The target was the C-terminal domain of human glutathione S-transferase theta-2: DLQARARVHEYLGWHADCIRGTFGIPLWVQVLGPLIGVQVPKEKVERNRTAMDQALQWLEDKFLGDRPFLAGQQVTLADLMALEELMQPVALGYELFEGRPRLAAWRGRVEAFLGAELCQEAHSIILSILEQAAKKT

The starting design was an 81-residue minibinder: SRLRRQIERSRLKLLARYMLKAGRISPAQERRINRVADEYARTGSARGFRQALEEILEASLGDYDEADFLDLLSFEFLDFF

Modelled complex:
């Protein structure tokens, strides 16, 4: 499906600009910064929160809309990419889906497609990063 | 690093599961790729991991290129660990 392939590549470009790196900053704040003795400034933490909120709203409104998946009717690499980035702060306890019912439902659909046990295993890796970082101290 | 390999392992398994559910690989292929991912995480031997990625790329029949899959496998903290 040429249209779906075009939408996947559109998402991947936007992902590189707006998602990648943004949803990893909580792990920097909570794990990596303390490990190397760097305090992330409160202003940066707040800007990151705002950037995450804006990206989530755009994702829900622009890419998902009324579609079941980001590129249309079928799961694609776009959904995997988005899920893996969003679940980083979720694994640390952030609430990303409150107030975003379409995105919350999308998460459930993608996880059901992939299998809940596999997704849970993948998400627990973030907690393993926290544990390994503690051993380096 | 060992933690980097754990992340790469989990992402290869997710990619294989996607390819299975999309009808592009068989259950036997998924099981083999999962074993390769586990072995990679345990030993650091990348040969099987690269072969699994090539297999998945061929199964995609041009829907994705290697860069798309490498983007999925990337994780910002990999260089730190």
């Amino acid at each position: 499906d040429l249209q779906a392939r075009a939408r996947v590549h559109e998402y991947l470009g936007w992902h590189a600009d707006c998602i990648r790196g943004t949803f990893g900053i909580p792990l920097w704040v909570q794990v990596l910064g303390p490990l190397i003795g760097v305090q992330v400034p409160k202003e940066k933490v707040e800007r990151n929160r705002t950037a995450m909120d804006q990206a989530l709203q755009w994702l829900e409104d622009k890419f998902l809309g009324d579609r079941p998946f980001l590129a249309g009717q079928q799961v694609t690499l776009a959904d995997l990419m988005a899920l893996e980035e969003l679940m980083q702060p979720v694994a640390l306890g952030y609430e990303l889906f409150e107030g975003r019912p379409r995105l919350a439902a999308w998460r459930g659909r993608v996880e059901a497609f992939l299998g809940a046990e596999l997704c849970q295993e993948a998400h627990s890796i973030i907690l393993s990063i926290l544990e390994q970082a503690a051993k380096k101290t | 690093s060992r933690l980097r390999r754990q992340i790469e392992r989990s992402r290869l398994k997710l990619l294989a599961r996607y390819m299975l559910k999309a009808g592009r690989i068989s259950p036997a292929q998924e099981r083999r790729i999962n074993r390769v991912a586990d072995e990679y995480a345990r030993t650091g031997s990348a040969r099987g991991f690269r072969q699994a990625l090539e297999e998945i790329l061929e199964a995609s029949l041009g829907d994705y290129d290697e860069a798309d899959f490498l983007d999925l496998l990337s994780f910002e903290f990999l260089d730190f660990f």

The site was largely helical. Binder helix 1 lay along target Leu114, Leu118, Ala122 and Ile125, helix 4 covered target Leu77, Leu80 and Met81, and the binder's C-terminal phenylalanines reached target Leu27, Leu32 and Ile129. All structures and binding outcomes here were computed, and none was measured experimentally.

## Candidate 1: L14I

Binder Leu14, in helix 1, touched target Glu84, Leu118 and Ala122. Introducing L14I gave a predicted improvement in binding and a new running best. Isoleucine kept target Glu84 and Leu118 but exchanged Ala122 for Leu80 and Leu114. Branching nearer the backbone probably suited this hydrophobic patch.

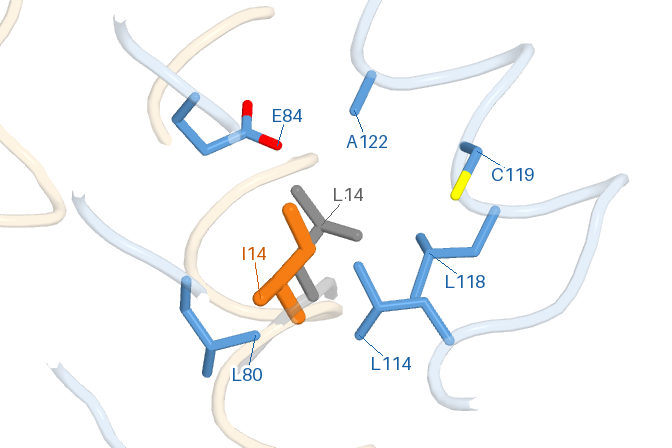
L14I beside target Leu80, Glu84, Leu114 and Leu118, with the old side chain gray, the new one orange and target residues blue. Each close-up shows one of several predicted models, with close polar atoms joined by dashes; the description keeps to bonds found in a majority of the models.

## Candidate 2: I7H+R9A+K21H+F75D

Binder Ile7 touched target Ile125, Arg9 paired with Glu121, and Lys21 met Phe113. Loop residue Phe75 contacted target Leu27, Gln88, Ile126 and Ile129. The combination was predicted to preserve affinity, and the running best stayed. Asp75 traded hydrophobic contacts for a hydrogen bond to target Gln88, His7 shifted to Ile129, and Ala9 lost the salt bridge. Gains and losses may have balanced.

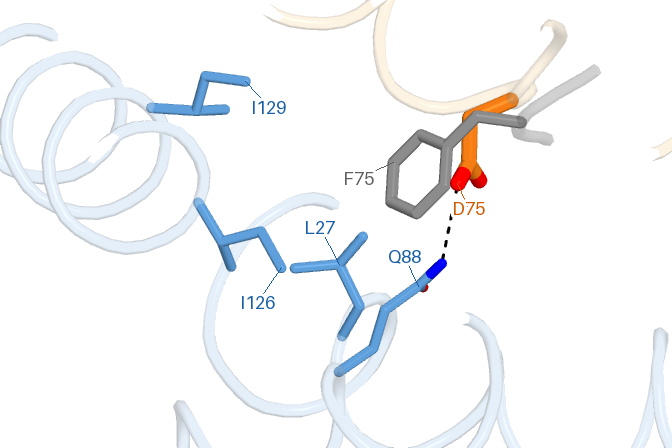
F75D with target Leu27, Gln88, Ile126 and Ile129.

## Candidate 3: Y18L

Binder Tyr18, in helix 1, rested against target Thr76, Leu80 and Phe113. Y18L was neutral for predicted binding and was not kept. Leucine held those contacts and added target Val75, suggesting that an aromatic ring was unnecessary here.

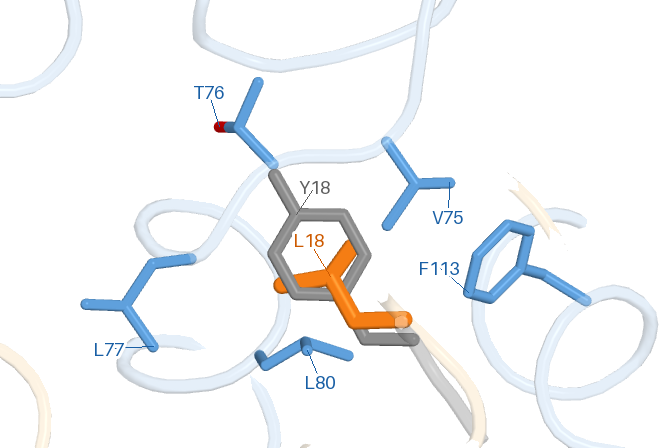
Y18L with target Val75, Thr76, Leu80 and Phe113.

## Candidate 4: L3Y+R9K+D68F+F69W

Binder Leu3 touched target Ile129, and Arg9 paired with Glu121. In helix 4, Asp68 grazed target His9, Leu12 and Leu77, while Phe69 met Leu77. The short version: predicted binding was worse, so the set was dropped. Tyr3 gained a hydrogen bond to target Gln132, Phe68 met Leu12, and Lys9 and Trp69 kept the old partners. However, binder Tyr64 lost its hold on target Leu77, perhaps because the bulkier helix 4 displaced its loop.

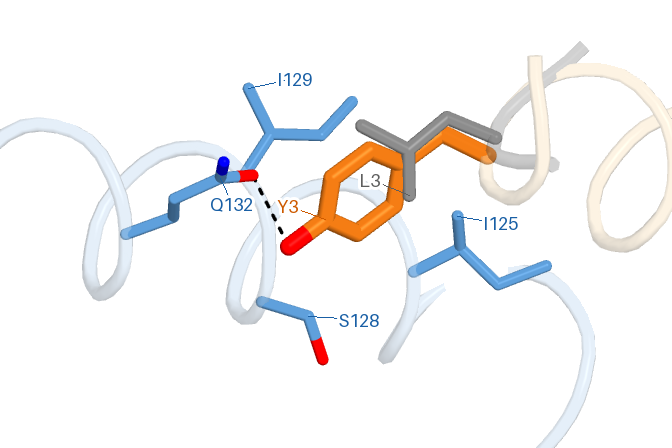
L3Y with target Ser128, Ile129 and Gln132.

## Candidate 5: L61G

Binder Leu61 sat in a loop without lasting target contact. L61G appeared slightly beneficial to modelled binding and joined the running best. Glycine was equally detached, although binder Phe77 regained contact with target Leu27. Added loop flexibility may have helped, but the local contacts offered no explanation.

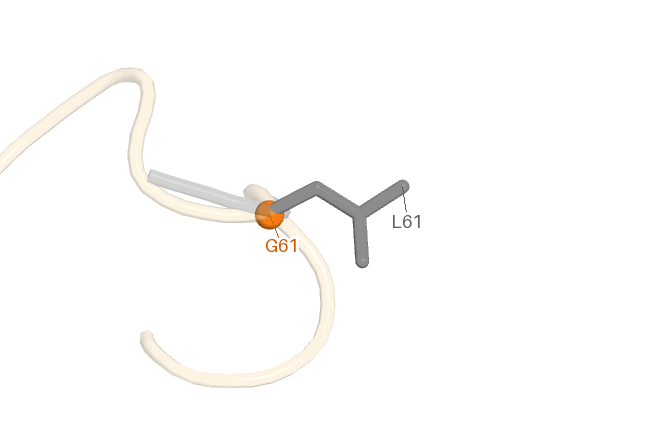
L61G, with no target residue near enough to draw.

## Candidate 6: Q6R+I7N+K21E+L72F

Binder Gln6 brushed target Ile125, Ile7 lay against it, and Lys21 hydrogen-bonded to the target backbone at Phe113. Leu72, in helix 4, contacted target Leu77, Met81 and Glu84. Compared with the running best, the combination was predicted to enhance affinity, and it was carried forward.

Arg6 hydrogen-bonded to target Ser124 and Ser128, while Phe72 added target Leu80. Asn7 still met Ile125, and Glu21 lost the backbone bond. Arginine's reach or phenylalanine's broader surface could have helped, but this comparison could not separate the mutations.

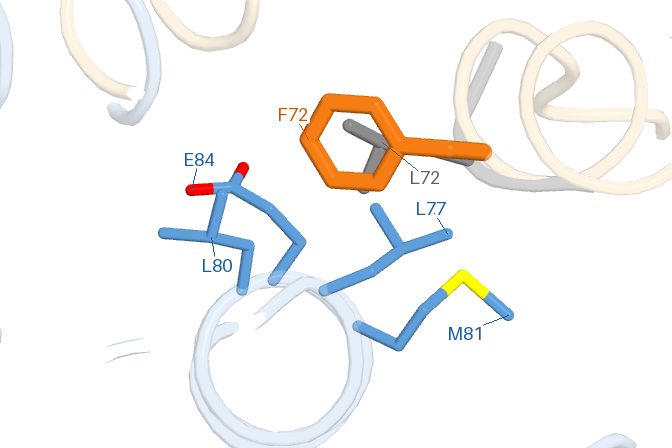
L72F with target Leu77, Leu80, Met81 and Glu84.

## Candidate 7: N7F+R9A+E21Q+F77P

Binder Asn7, Arg9 and Glu21 met target Ile125, Glu121 and Phe113, respectively. Phe77, in helix 5, spanned target Leu27, Trp28, Val31, Leu32 and Ile129. The set was neutral for computed binding and was left behind. Pro77 retained only Leu27 and Leu32, and Ala9 lost the salt bridge. Gln21 restored the hydrogen bond to target Phe113 and binder Phe80 gained contacts, possibly compensating.

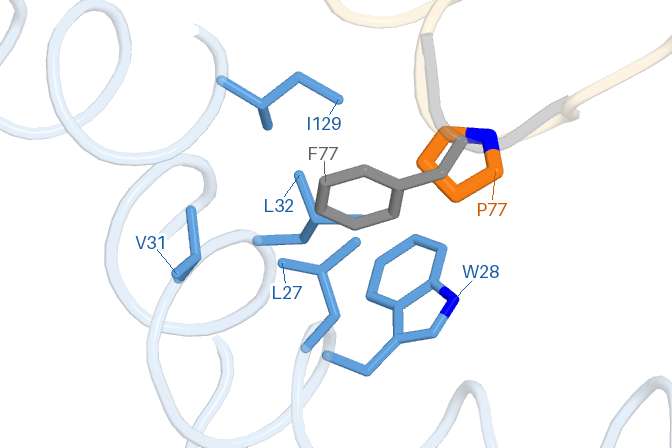
F77P with target Leu27, Trp28, Val31 and Leu32.

## Candidate 8: R6L+R9N+Y64F+F81M

Binder Arg6 bonded to target Ser124 and Ser128, Arg9 to Glu121, and Tyr64 to the Leu77 backbone. Terminal Phe81 touched target Val31, Leu35, Ile129, Gln132 and Ala133. In short, weaker binding was predicted, and the running best stood. Those polar bonds disappeared, and Met81 kept only target Ile129 while adding a backbone hydrogen bond to Lys136. Both polar and hydrophobic losses could have contributed.

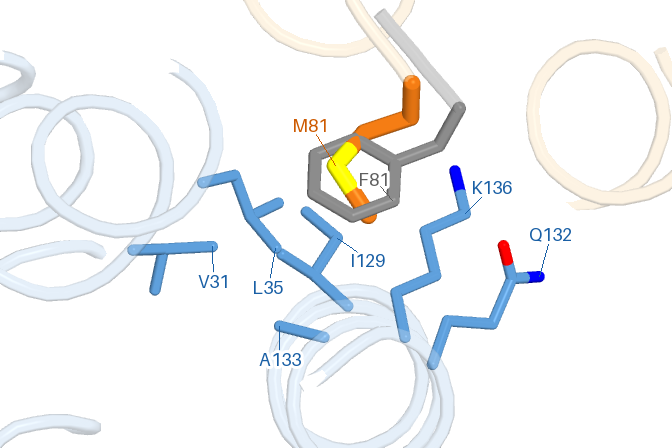
F81M with target Val31, Leu35, Ile129 and Lys136.

## Candidate 9: L3Y+R9N+D71Q+F77L

Binder Leu3 touched target Ile125, Arg9 and Asp71 formed salt bridges with target Glu121 and Arg20, and Phe77 covered the patch around target Trp28. Introducing these mutations gave no shift in predicted binding, and none was kept. Both bridges went, and binder Leu77 covered less of the patch. Tyr3 reached target Ser128 and Ile129, while Gln71 met Arg20 and Met81, perhaps offsetting the losses.

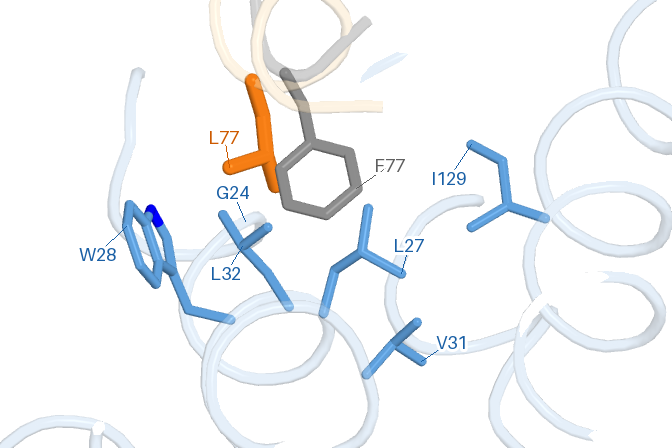
F77L with target Leu27, Trp28, Val31 and Leu32.

## Candidate 10: R6Q+N7F+E54R+G62D

Binder Arg6 bonded to target Ser124 and Ser128, Asn7 touched Ile125, and loop residue Gly62 grazed target Arg5. Glu54, in helix 3, had no regular target partner. The set appeared slightly detrimental to predicted binding and was dropped. Phe7 kept Ile125 and Asp62 gained a backbone hydrogen bond with Arg5, but Gln6 lost the serine bonds, a plausible cost.

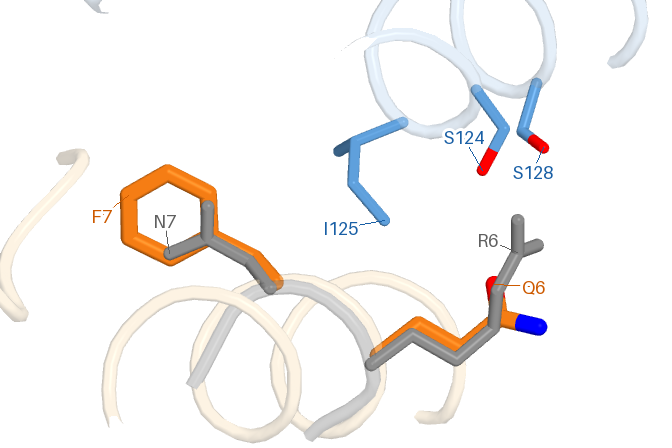
R6Q+N7F with target Ser124, Ile125 and Ser128.

## Candidate 11: Y18L

Binder Tyr18 now touched target Thr76, Leu77, Leu80 and Phe113. Against this running best, Y18L was predicted to preserve affinity, and tyrosine stayed. Leucine again kept the contacts and added target Val75, so either side chain seemed to supply enough nonpolar surface.

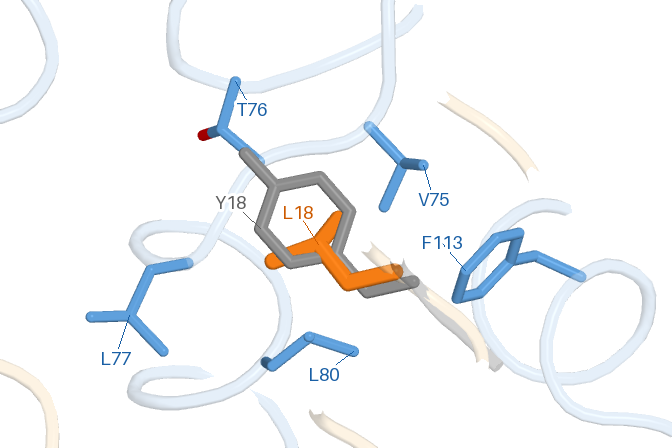
Y18L with target Val75, Thr76, Leu77, Leu80 and Phe113.

## Candidate 12: N7Q+S10A+Y18L+F77A

Binder Asn7 touched target Ile125, and Ser10 met Glu121 and Ala122. Tyr18 and Phe77 occupied the patches around target Thr76 and Trp28. The combination was neutral for modelled binding and was not adopted. Gln7 and Ala10 kept the same partners, and Leu18 exchanged target Phe113 for Val75. Ala77 scarcely reached the target, suggesting that the ring mattered less than its contacts implied.

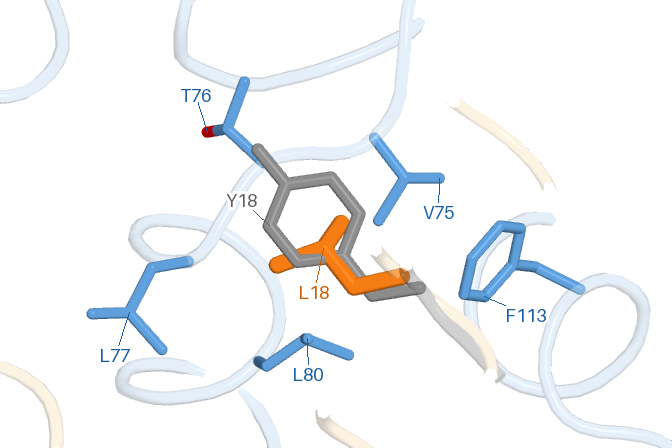
Y18L beside target Val75, Leu80 and Phe113.

## Candidate 13: F72L

Binder Phe72 lay against target Leu77, Leu80, Met81 and Glu84. The short version for F72L: binding was expected to worsen, so phenylalanine stayed. Leucine lost target Glu84, and neighbouring binder Asp71 traded its salt bridge with target Arg20 for a backbone hydrogen bond. This reversal isolated a contribution from position 72, where the larger ring probably filled the site better.

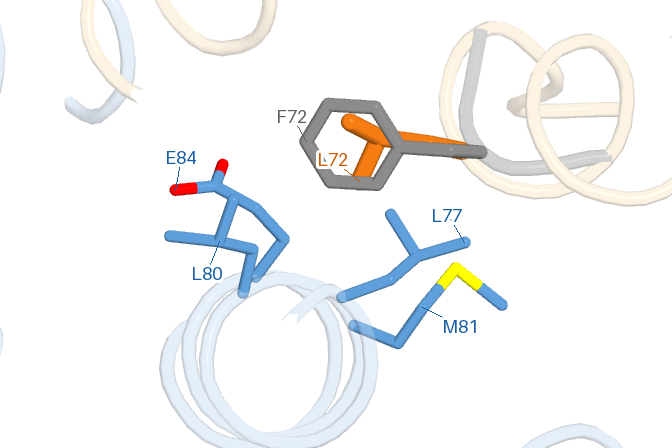
F72L with target Leu77, Leu80, Met81 and Glu84.

## Candidate 14: D71Q

Binder Asp71, in helix 4, formed a salt bridge with target Arg20. D71Q appeared inconsequential for predicted binding and was not retained. Gln71 made a backbone hydrogen bond with Arg20 and touched target Met81, apparently an adequate substitute for the charge pair.

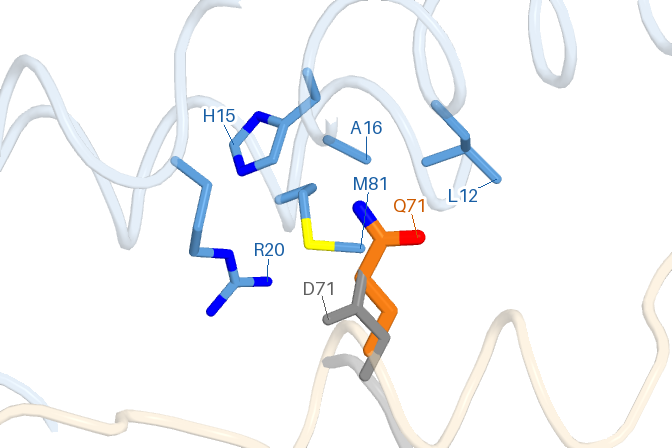
D71Q with target Leu12, Arg20 and Met81.

## Candidate 15: F77L

Binder Phe77 contacted target Leu27, Trp28, Val31, Leu32 and Ile129. Introducing F77L gave no shift in computed binding, leaving the running best unchanged. Leucine kept all but Leu32. Together with the proline and alanine variants, this suggested a tolerant position.

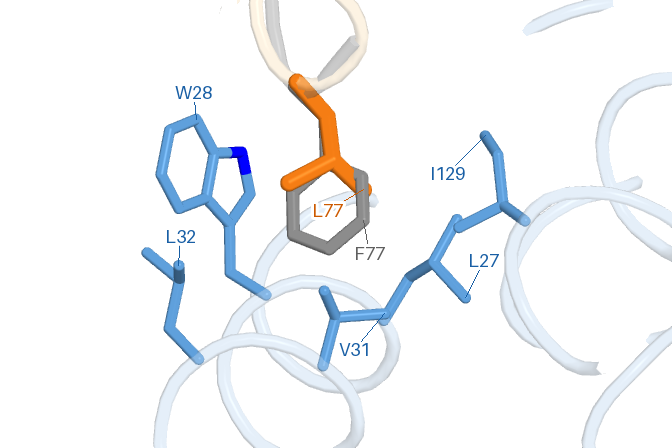
F77L with target Leu27, Trp28, Val31, Leu32 and Ile129.

## Candidate 16: R9A+Y18L+T43S+A46R

Binder Arg9 paired with target Glu121, and Tyr18 covered the patch around target Thr76. Thr43 and Ala46, in binder helices 2 and 3, made no lasting target contact. The set was predicted to preserve affinity and was not kept. Ala9 lost the bridge, Leu18 exchanged target Phe113 for Val75, and Ser43 and Arg46 stayed off the interface. Binder Lys13 also paired with Glu121, perhaps making Arg9 dispensable.

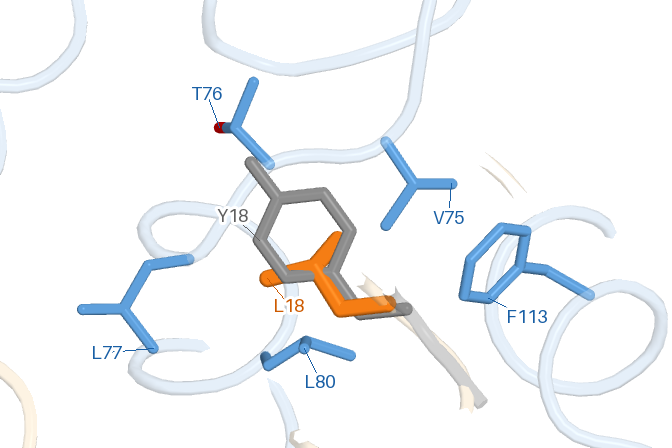
Y18L near target Val75, Thr76 and Leu77.

## The overall best

Candidate 6, carrying Q6R+I7N+L14I+K21E+L61G+L72F, was the overall best. It was predicted to bind far better than the start, with a confidently modelled interface.

Its sequence was: SRLRRRNERSRLKILARYMLEAGRISPAQERRINRVADEYARTGSARGFRQALEEILEASGGDYDEADFLDFLSFEFLDFF

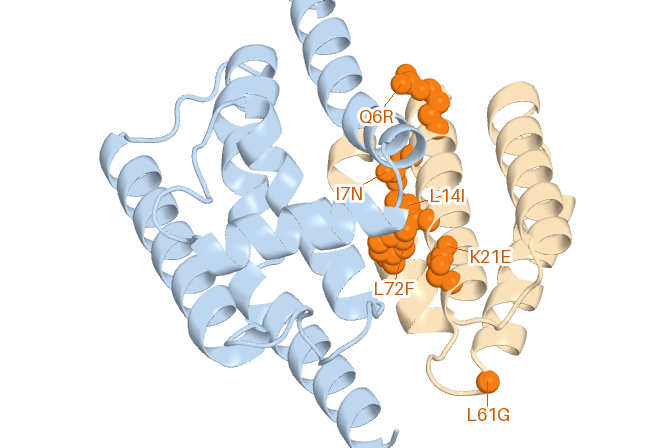
The final complex, with the target pale blue, the binder pale orange and side chains that differ from the start as orange spheres.

## What the target wanted

The predictions favored well-fitted hydrophobic side chains around target Leu80. Isoleucine at binder position 14 and phenylalanine at 72 each outperformed leucine, and glycine at loop position 61 helped slightly. Evidence from combined mutations was less direct, but supported keeping binder Arg6 beside target Ser124 and Ser128, Tyr64 at the target Leu77 backbone, and Phe81 against target Val31, Leu35 and Ile129.

Binder positions 18 and 77 accepted leucine, and 71 accepted glutamine, while 7, 9 and 21 varied within neutral combinations. The predictions argued against shrinking Phe72 and, more tentatively, against adding bulk at 68 and 69 together or removing the hydrogen bonds at 6 and 64.